# Substitutions in an antibody Fv designed against a Dabb family protein

The target was a Dabb family protein from Oscillospiraceae: MIRHIVFWNLKEEAEGKTKEQNAAVIREGLEALVGKVDGLLMAEVRRNFNPGGMDLCLVSEFESKEALNAYQTNPLHVKVKEFVHKVVTDRAVTDCEL

The starting Fv had heavy (HC) and light (LC) chains, each numbered sequentially: VH: QVQLQQPGAELVMPGASVKLSCKASGYDIASSFMHWVKQRPGEGLEWIGEIFALIDYINDNQKFKGKATLTVDKSSSTAYMQLSSLTSEDSAVYYCARESDTKTLRDFMEYWGQGTSVTVSS VL: DIQMTQSPSSLSASLGGKVTITCKASQDVGKSFAWYQHKPGKGPRLLIHYTSILQPGIPSRFSGSGSGRDYSFSISNLEPVDIATYYCLQSRSSDTFGAGTKLELK

Computed backbone of the complex, before any changes:
């Protein structure tokens, strides 16, 4: 089982929306992948409530490394990534085996 | 409380186009997948495609590419399916359906409209 | 494209009896599988999702099972309200319905 963790910083405004609105779109878009992307077991996106650190956090879990690799090119996920790229400034990622 | 409202019937000419509506209430239409399903008289159900308007995602059954075009008007909370170049093969009942929001029911059509009967006159 | 072969195309059964309907997928669809009931003049009704989980309000006389490519659906203690057409659905890749099974009472 693989844990996929991603952090983003968001633009203050982008795509005609505020940071908070764009964070909500990212959350809804990524959490909707559970049940539609094979091998994706869990996805939770949450805002950072502290003034330090990055703005947004995804925690997700996959059945296997193969499932995580297939996720990278899944058409629904790719569509969500297109939106994310328009509204973020920074990204950090950690993949770990459980 | 989720409701999907469709017109009962449409009579259309061969070669024309028709835009079928599905008005959603009780939720934000952009935040769930909307599906469209066809049933010809005496035949089974056939999946046409889905739209997730939040991120402008559309997934069409290859059979219906070029025939059906899916859109959502968020301001009126209405999903649309336009059928082009109508023939007698397009005479059918067309349903809209929304997915469940629960993770275990996601990608299963839980809420259905009553269907629109389209008749293409010969 | 995932194809669904649903059998039989029609059934005639007695009140209180039991029927079984099967679907075979052209590929492994895992648990991305559901059963629908459709009556004339109404939208279809989701009965069973995730192969075997009953929707709230669906009587326990309805059941589903299967895995991989082979799925089955049963109704026991048949009632007049069960007269309908039943469809399987795979949802792993671009939803596909089976051809349907029309249930009639003798």
């Amino acid at each position: 089982m693989i844990r996929h963790i991603v952090f983003w910083n968001l633009k203050e405004e982008a795509e005609g929306k505020t940071k908070e609105q764009n964070a909500a779109v990212i959350r809804e878009g990524l959490e909707a992948l559970v049940g539609k992307v094979d091998g994706l077991l869990m996805a939770e996106v949450r805002r950072n409530f502290n003034p330090g650190g990055m703005d947004l956090c995804l925690v997700s879990e996959f059945e296997s490394k193969e499932a995580l690799n297939a996720y990278q090119t899944n058409p629904l996920h790719v569509k969500v990534k297109e939106f994310v790229h328009k509204v973020v400034t920074d990204r950090a990622v950690t993949d770990c085996e459980l | 409380q989720v409701q999907l409202q469709q017109p009962g019937a449409e009579l259309v000419m061969p070669g024309a186009s028709v835009k079928l509506s599905c008005k959603a209430s009780g939720y934000d239409i952009a935040s769930s997948f909307m599906h469209w399903v066809k049933q010809r008289p005496g035949e089974g159900l056939e999946w046409i495609g889905e739209i997730f308007a939040l991120i402008d995602y559309i997934n069409d059954n290859q059979k219906f590419k070029g025939k059906a075009t899916l859109t959502v008007d968020k301001s009126s909370s209405t999903a649309y399916m336009q059928l082009s170049s109508l023939t007698s093969e397009d005479s059918a009942v067309y349903y809209c359906a929304r997915e469940s929001d629960t993770k275990t029911l996601r990608d299963f059509m839980e809420y259905w409209g009553q269907g629109t009967s389209v008749t293409v006159s010969s | 494209d995932i194809q669904m072969t649903q059998s039989p195309s029609s059934l005639s059964a007695s009140l209180g009896g039991k029927v079984t309907i099967t679907c075979k997928a052209s590929q492994d669809v895992g648990k991305s599988f559901a059963w629908y009931q459709h009556k004339p003049g109404k939208g279809p009704r989701l009965l069973i999702h995730y192969t075997s989980i009953l929707q709230p309000g669906i009587p326990s006389r309805f059941s589903g099972s299967g895995s991989g490519r082979d799925y089955s659906f049963s109704i026991s203690n048949l009632e007049p309200v069960d007269i309908a057409t039943y469809y399987c659905l795979q949802s792993r890749s671009s939803d596909t319905f089976g051809a349907g099974t029309k249930l009639e009472l003798k």

All structures and effects on binding were computed, not measured, and reflect how a prediction model judged each interface.

1. The first variant combined HC Ser31→Gly and Tyr57→Glu. The serine had hydrogen-bonded to target Glu28, and the tyrosine had rested against target Leu76 and Lys79. The change seemed to hurt predicted binding severely, so the starting design remained the baseline. No reliable binding orientation emerged. Glycine cannot make the side-chain hydrogen bond, and glutamate probably suited the leucine poorly.

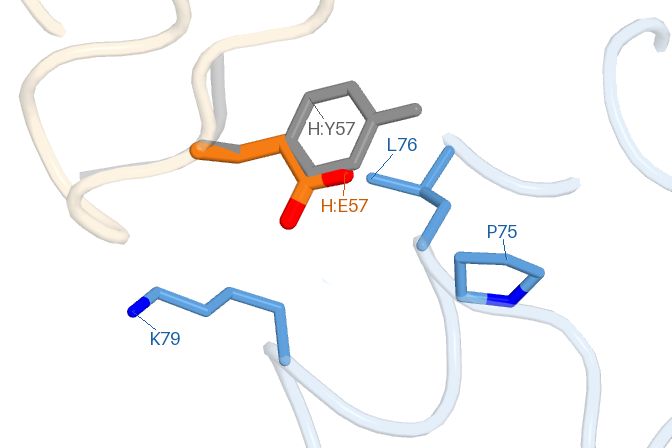
HC Tyr57→Glu, overlaid on the earlier pose, with the old side chain gray, the new one orange, and target Pro75, Leu76 and Lys79 blue. The close-ups each come from a single predicted structure, whose polar contacts are dashed; the text goes by what most predictions agree on, which may be fewer bonds.

2. HC Ser31→Lys and Ile55→Val were combined with LC Ser93→Asn and Asp95→Tyr. HC Ser31 had bonded to target Glu28 and the isoleucine had touched target Lys79 and Val80; neither LC residue had a steady contact. Incorporating all four was predicted to boost affinity, and this variant became the baseline. The lysine lay against target Glu28, the valine kept the isoleucine's contacts, and the asparagine found no partner. The tyrosine hydrogen-bonded to target Lys36, a plausible contribution, although no substitution was tested alone.

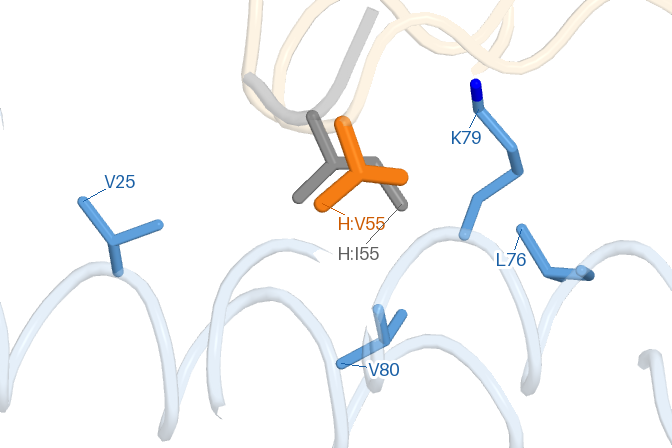
HC Ile55→Val beside target Val25, Leu76, Lys79 and Val80.

3. HC Phe52→Ser and Arg106→Gly replaced two residues that touched target Ala32, the arginine also meeting target Lys36. In essence, the pair pushed predicted binding sharply downward and was discarded. The Fv could not be placed with confidence. Shrinking both side chains probably left the helix around target Ala32 uncovered.

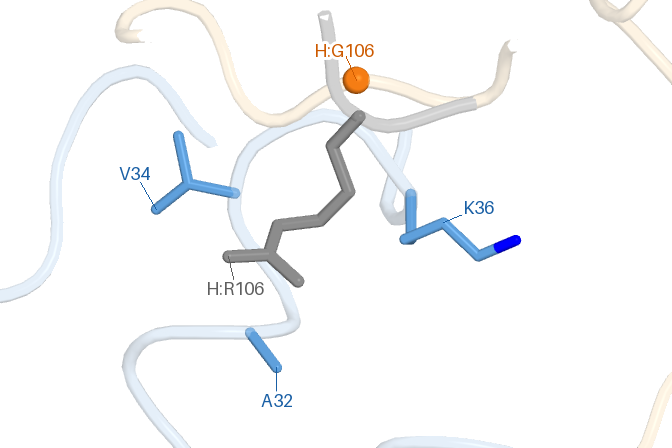
HC Arg106→Gly, overlaid on the earlier pose, with target Ala32, Val34 and Lys36.

4. HC Glu50→Gln and Asp107→Leu neutralized two residues that formed salt bridges with target Lys36. For this variant, binding was expected to be weaker than that of the baseline, which was retained. Neither new residue made a steady contact, and the Fv shifted, giving up packing on target Val25 and Ala32. The lysine apparently needed at least one of these partners to hold the Fv in position.

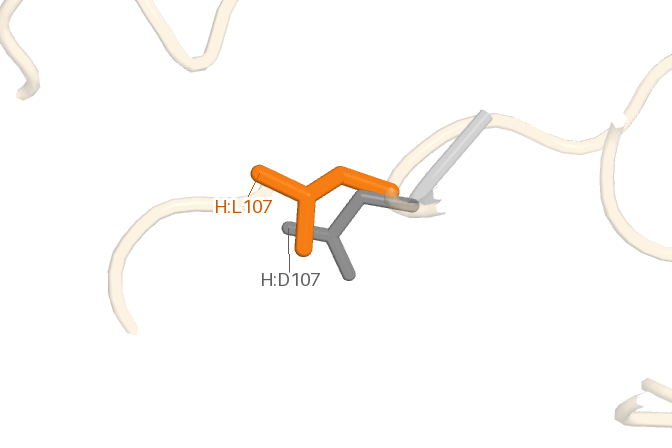
HC Asp107→Leu, with the old binder overlaid on the new pose and no target residue near enough to draw.

5. Next came HC Phe52→Trp and Asp107→Arg. The phenylalanine had touched target Ala32, and the aspartate had paired with target Lys36. The computed outcome was a more stable complex, and both were carried forward. The larger tryptophan ring spanned target Gly29, Ala32, Leu76 and Val80. The arginine lay along target Lys36, hydrogen-bonded to its backbone and formed a salt bridge with target Asp38. Broader nonpolar packing, the new polar contacts or both probably outweighed the lost ion pair.

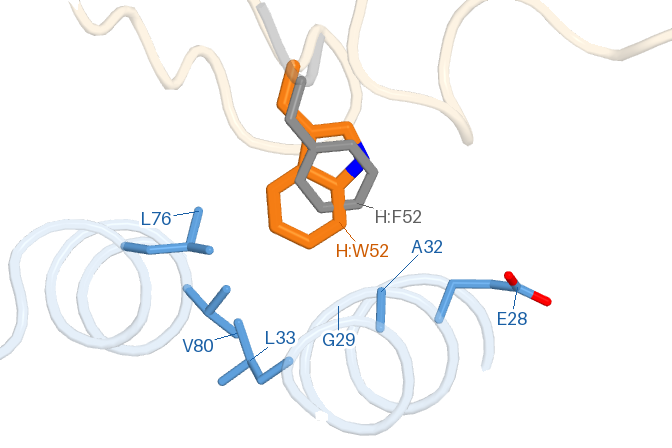
HC Phe52→Trp among target Glu28, Gly29, Ala32, Leu33, Leu76 and Val80.

6. HC Phe33→Tyr was paired with HC Arg107→Gln. The phenylalanine had packed against target Lys36 and Leu76, while the arginine had engaged target Lys36 and Asp38. The change appeared to do great harm to modelled binding, and the baseline stood. No dependable complex was obtained. Glutamine lacks the charge for a salt bridge, and the added hydroxyl may have been hard to accommodate.

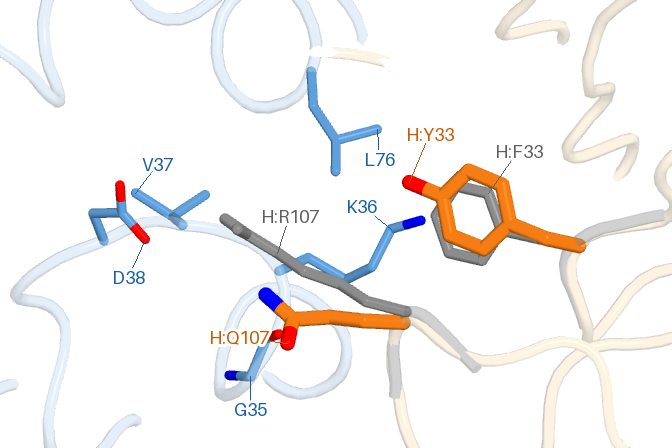
HC Arg107→Gln and Phe33→Tyr, overlaid on the earlier pose, with target Gly35 to Asp38 and Leu76.

7. HC Phe33→Ile and Glu50→Asp altered the ring touching target Lys36 and Leu76 and an acid paired with that lysine. Incorporating them was predicted to reduce affinity greatly, so neither was kept. The isoleucine reached only the lysine, and the aspartate had no steady partner. The Fv shifted, breaking the LC bonds to target Lys36 and Asp38. Preserving hydrophobicity and charge was apparently insufficient without the original shape and reach.

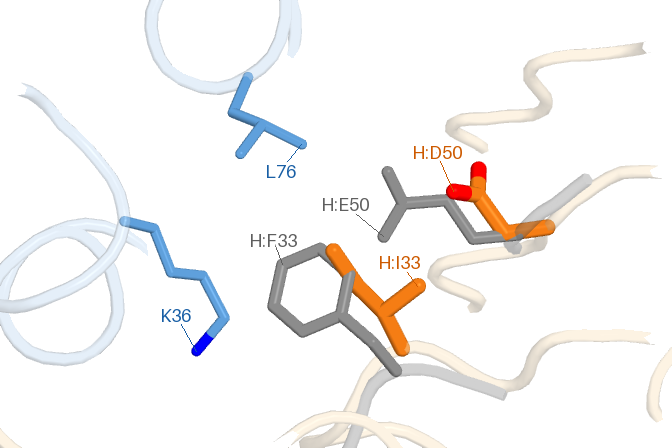
HC Phe33→Ile and Glu50→Asp with target Lys36 and Leu76.

8. HC Glu50→Arg and Val55→Tyr replaced a salt-bridge partner of target Lys36 and a side chain resting on target Lys79 and Val80. Put simply, they drove computed binding far down and were dropped. No trustworthy pose was found. The arginine may have repelled target Lys36, and the tyrosine may have crowded the helical surface.

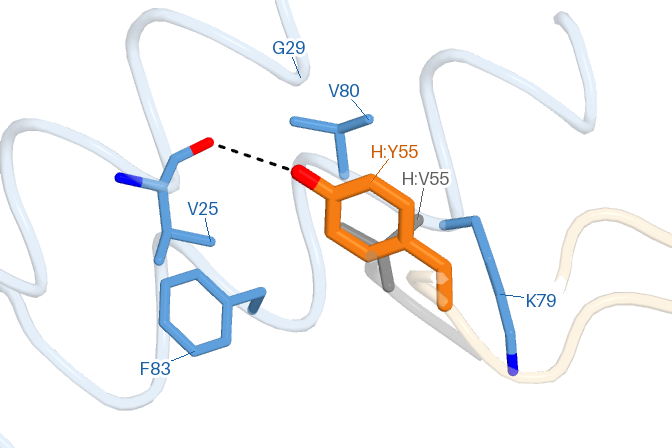
HC Val55→Tyr with target Val25, Gly29, Lys79, Val80 and Phe83.

9. HC Glu99→Ala and LC Arg92→Lys changed residues that formed salt bridges with target Lys36 and Asp38, respectively. This variant was expected to bind more strongly than the baseline and replaced it. The new lysine kept the bridge to target Asp38, whereas the alanine made no steady contact. These contacts did not explain the gain, though a second acid beside target Lys36 may have cost more to desolvate than it returned.

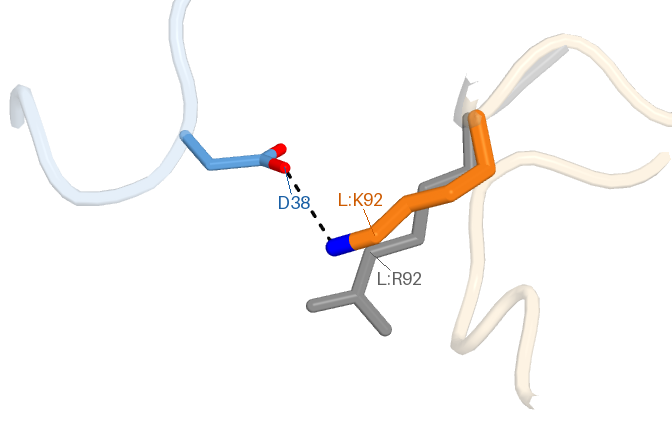
LC Arg92→Lys beside target Asp38.

10. HC Phe33→Ile was next combined with LC Tyr95→Thr. The phenylalanine had lain against target Lys36 and Leu76, and the tyrosine had hydrogen-bonded to that lysine. The predicted outcome was a less stable complex, leaving the baseline in place. The isoleucine only grazed both target residues, the threonine made no lasting contact, and HC Glu50 lost its salt bridge. The smaller side chains probably loosened the grip on the lysine, despite new contacts elsewhere with target Glu31 and Leu33.

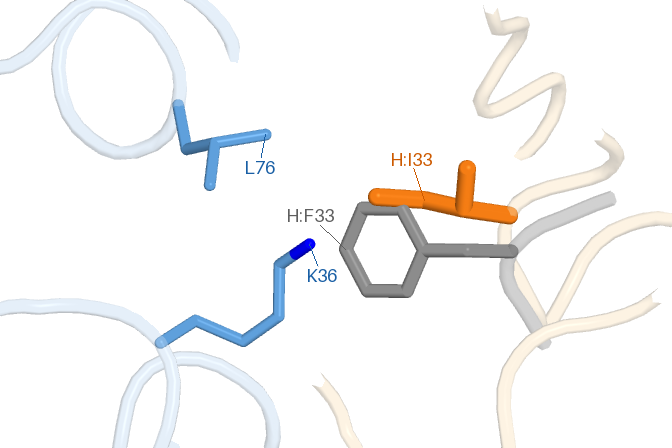
HC Phe33→Ile with target Lys36 and Leu76.

11. HC Tyr57→Phe accompanied LC Ser32→Val. The tyrosine had covered target Pro75, Leu76 and Lys79, while the serine had no steady contact. The change seemed to do essentially nothing to predicted binding and was not adopted. Phenylalanine covered the same residues and valine found no partner, suggesting that the ring did the packing at HC position 57 and its hydroxyl was dispensable.

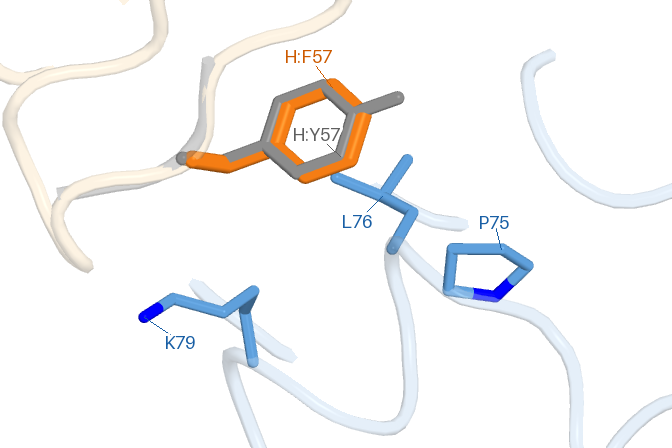
HC Tyr57→Phe beside target Pro75, Leu76 and Lys79.

12. HC Arg107→Leu was made with LC Tyr95→Arg. The HC arginine had bonded to the backbone of target Gly35 and Lys36 and paired with target Asp38; the tyrosine had bonded to target Lys36. Incorporating both was predicted to cut affinity steeply, and the baseline was kept. Leucine retained only packing against the lysine, while the LC arginine brought a like charge close to it. Lost polar bonds and repulsion probably outweighed the contacts gained elsewhere.

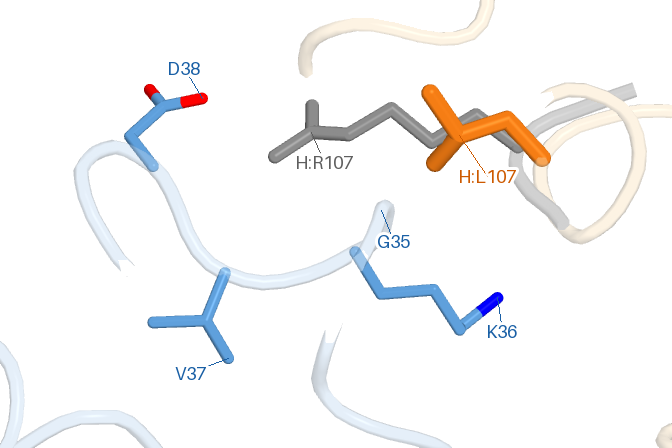
HC Arg107→Leu with target Gly35, Lys36, Val37 and Asp38.

13. This variant carried HC Glu50→Arg, Asp56→Glu, Tyr57→Asn and Arg106→Pro. The original glutamate had paired with target Lys36, the aspartate had brushed target Lys79, and the tyrosine had covered target Pro75, Leu76 and Lys79. The arginine had touched target Ala32 and Lys36 and bonded to the backbone of target Val34. Together, the substitutions sent modelled binding sharply downward and were set aside. With no convincing pose, charge reversal, loss of the ring and a proline-constrained loop all remained possible causes.

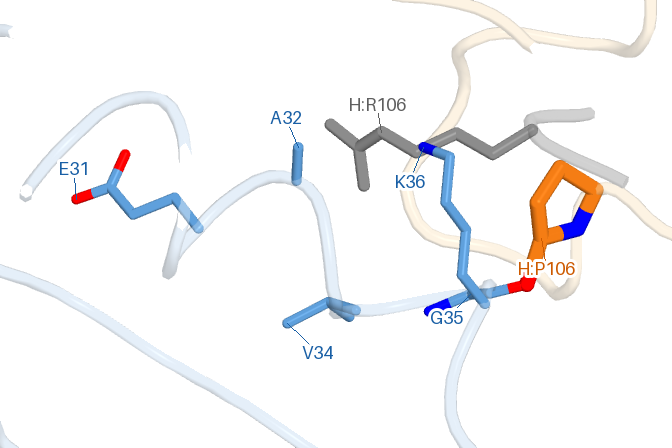
HC Arg106→Pro with target Glu31, Ala32, Val34, Gly35 and Lys36.

14. HC Lys31→Asn, Leu54→Arg, Val55→Arg and Arg106→Val were made together. On the target, the lysine had paired with Glu28, the leucine had touched Val25 and Glu28, the valine Lys79 and Val80, and the arginine Ala32, Val34 and Lys36. Binding was expected to be much weaker than the baseline's, so none was retained. The Fv's placement was uncertain. Adjacent arginines probably suited the target's nonpolar valines poorly, and the other substitutions removed polar partners.

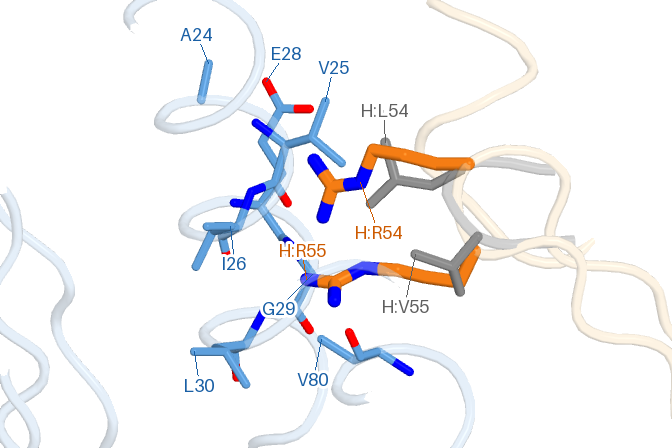
HC Val55→Arg and Leu54→Arg, overlaid on the earlier pose, with target residues including Val25, Glu28, Gly29 and Val80.

15. HC Leu54→Gln was joined by HC Arg107→Lys. The leucine had rested on target Val25 and Glu28, and the arginine had held target Gly35, Lys36 and Asp38. The computed outcome was a far less stable complex, and the baseline stood. Glutamine hydrogen-bonded to target Glu28 but lost the packing. Lysine still touched target Lys36 and paired with target Asp38, yet made no backbone hydrogen bonds. The loss probably reflected the missing nonpolar contact, the missing guanidinium group or both.

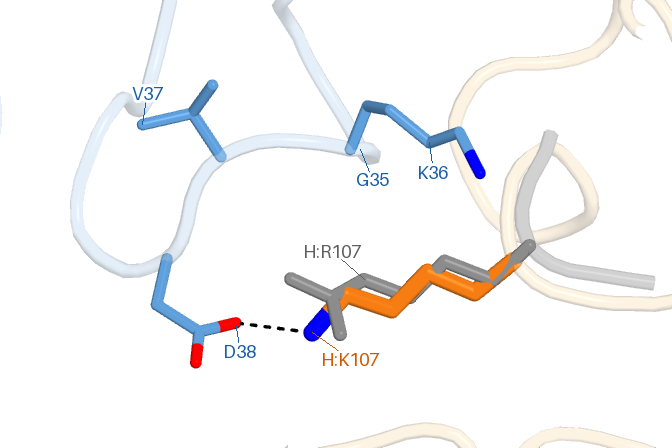
HC Arg107→Lys with target Gly35, Lys36, Val37 and Asp38.

The best design was variant 9, which had a confidently modelled interface and was predicted to bind far better than the start. It carried HC Ser31→Lys, Phe52→Trp, Ile55→Val, Glu99→Ala and Asp107→Arg, with LC Arg92→Lys, Ser93→Asn and Asp95→Tyr.

Its sequence was: VH: QVQLQQPGAELVMPGASVKLSCKASGYDIAKSFMHWVKQRPGEGLEWIGEIWALVDYINDNQKFKGKATLTVDKSSSTAYMQLSSLTSEDSAVYYCARASDTKTLRRFMEYWGQGTSVTVSS VL: DIQMTQSPSSLSASLGGKVTITCKASQDVGKSFAWYQHKPGKGPRLLIHYTSILQPGIPSRFSGSGSGRDYSFSISNLEPVDIATYYCLQSKNSYTFGAGTKLELK

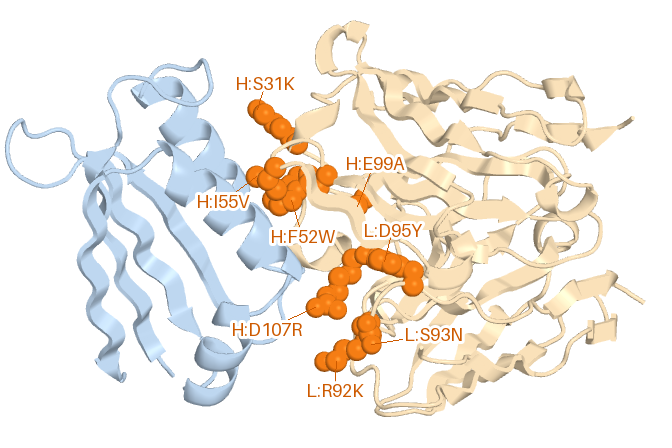
The final complex, with the target pale blue, the Fv pale orange and side chains that differ from the start as orange spheres.

On this target, the predictions favored surrounding the loop residue Lys36 with a full-length acid at HC Glu50, a plain aromatic ring at HC Phe33 and a hydrogen-bonding partner at LC Tyr95. They also favored arginines at HC 106 and 107 to bond to the loop backbone, and positive charges at HC 107 and LC 92 to meet target Asp38. Acids at HC 99 and 107 were dispensable.

Over the target's helices, the favored design offered a broad ring at HC 52, aliphatic side chains at HC 54 and 55 and an aromatic ring at HC 57, with HC Lys31 facing target Glu28. Because substitutions always came in groups, these individual preferences remain inferences. The predictions argued against positive charge at HC 50 or LC 95, shorter side chains at HC 33, HC 50 or LC 95, polar replacements on the nonpolar helical patch, and replacing either HC Arg106 or Arg107.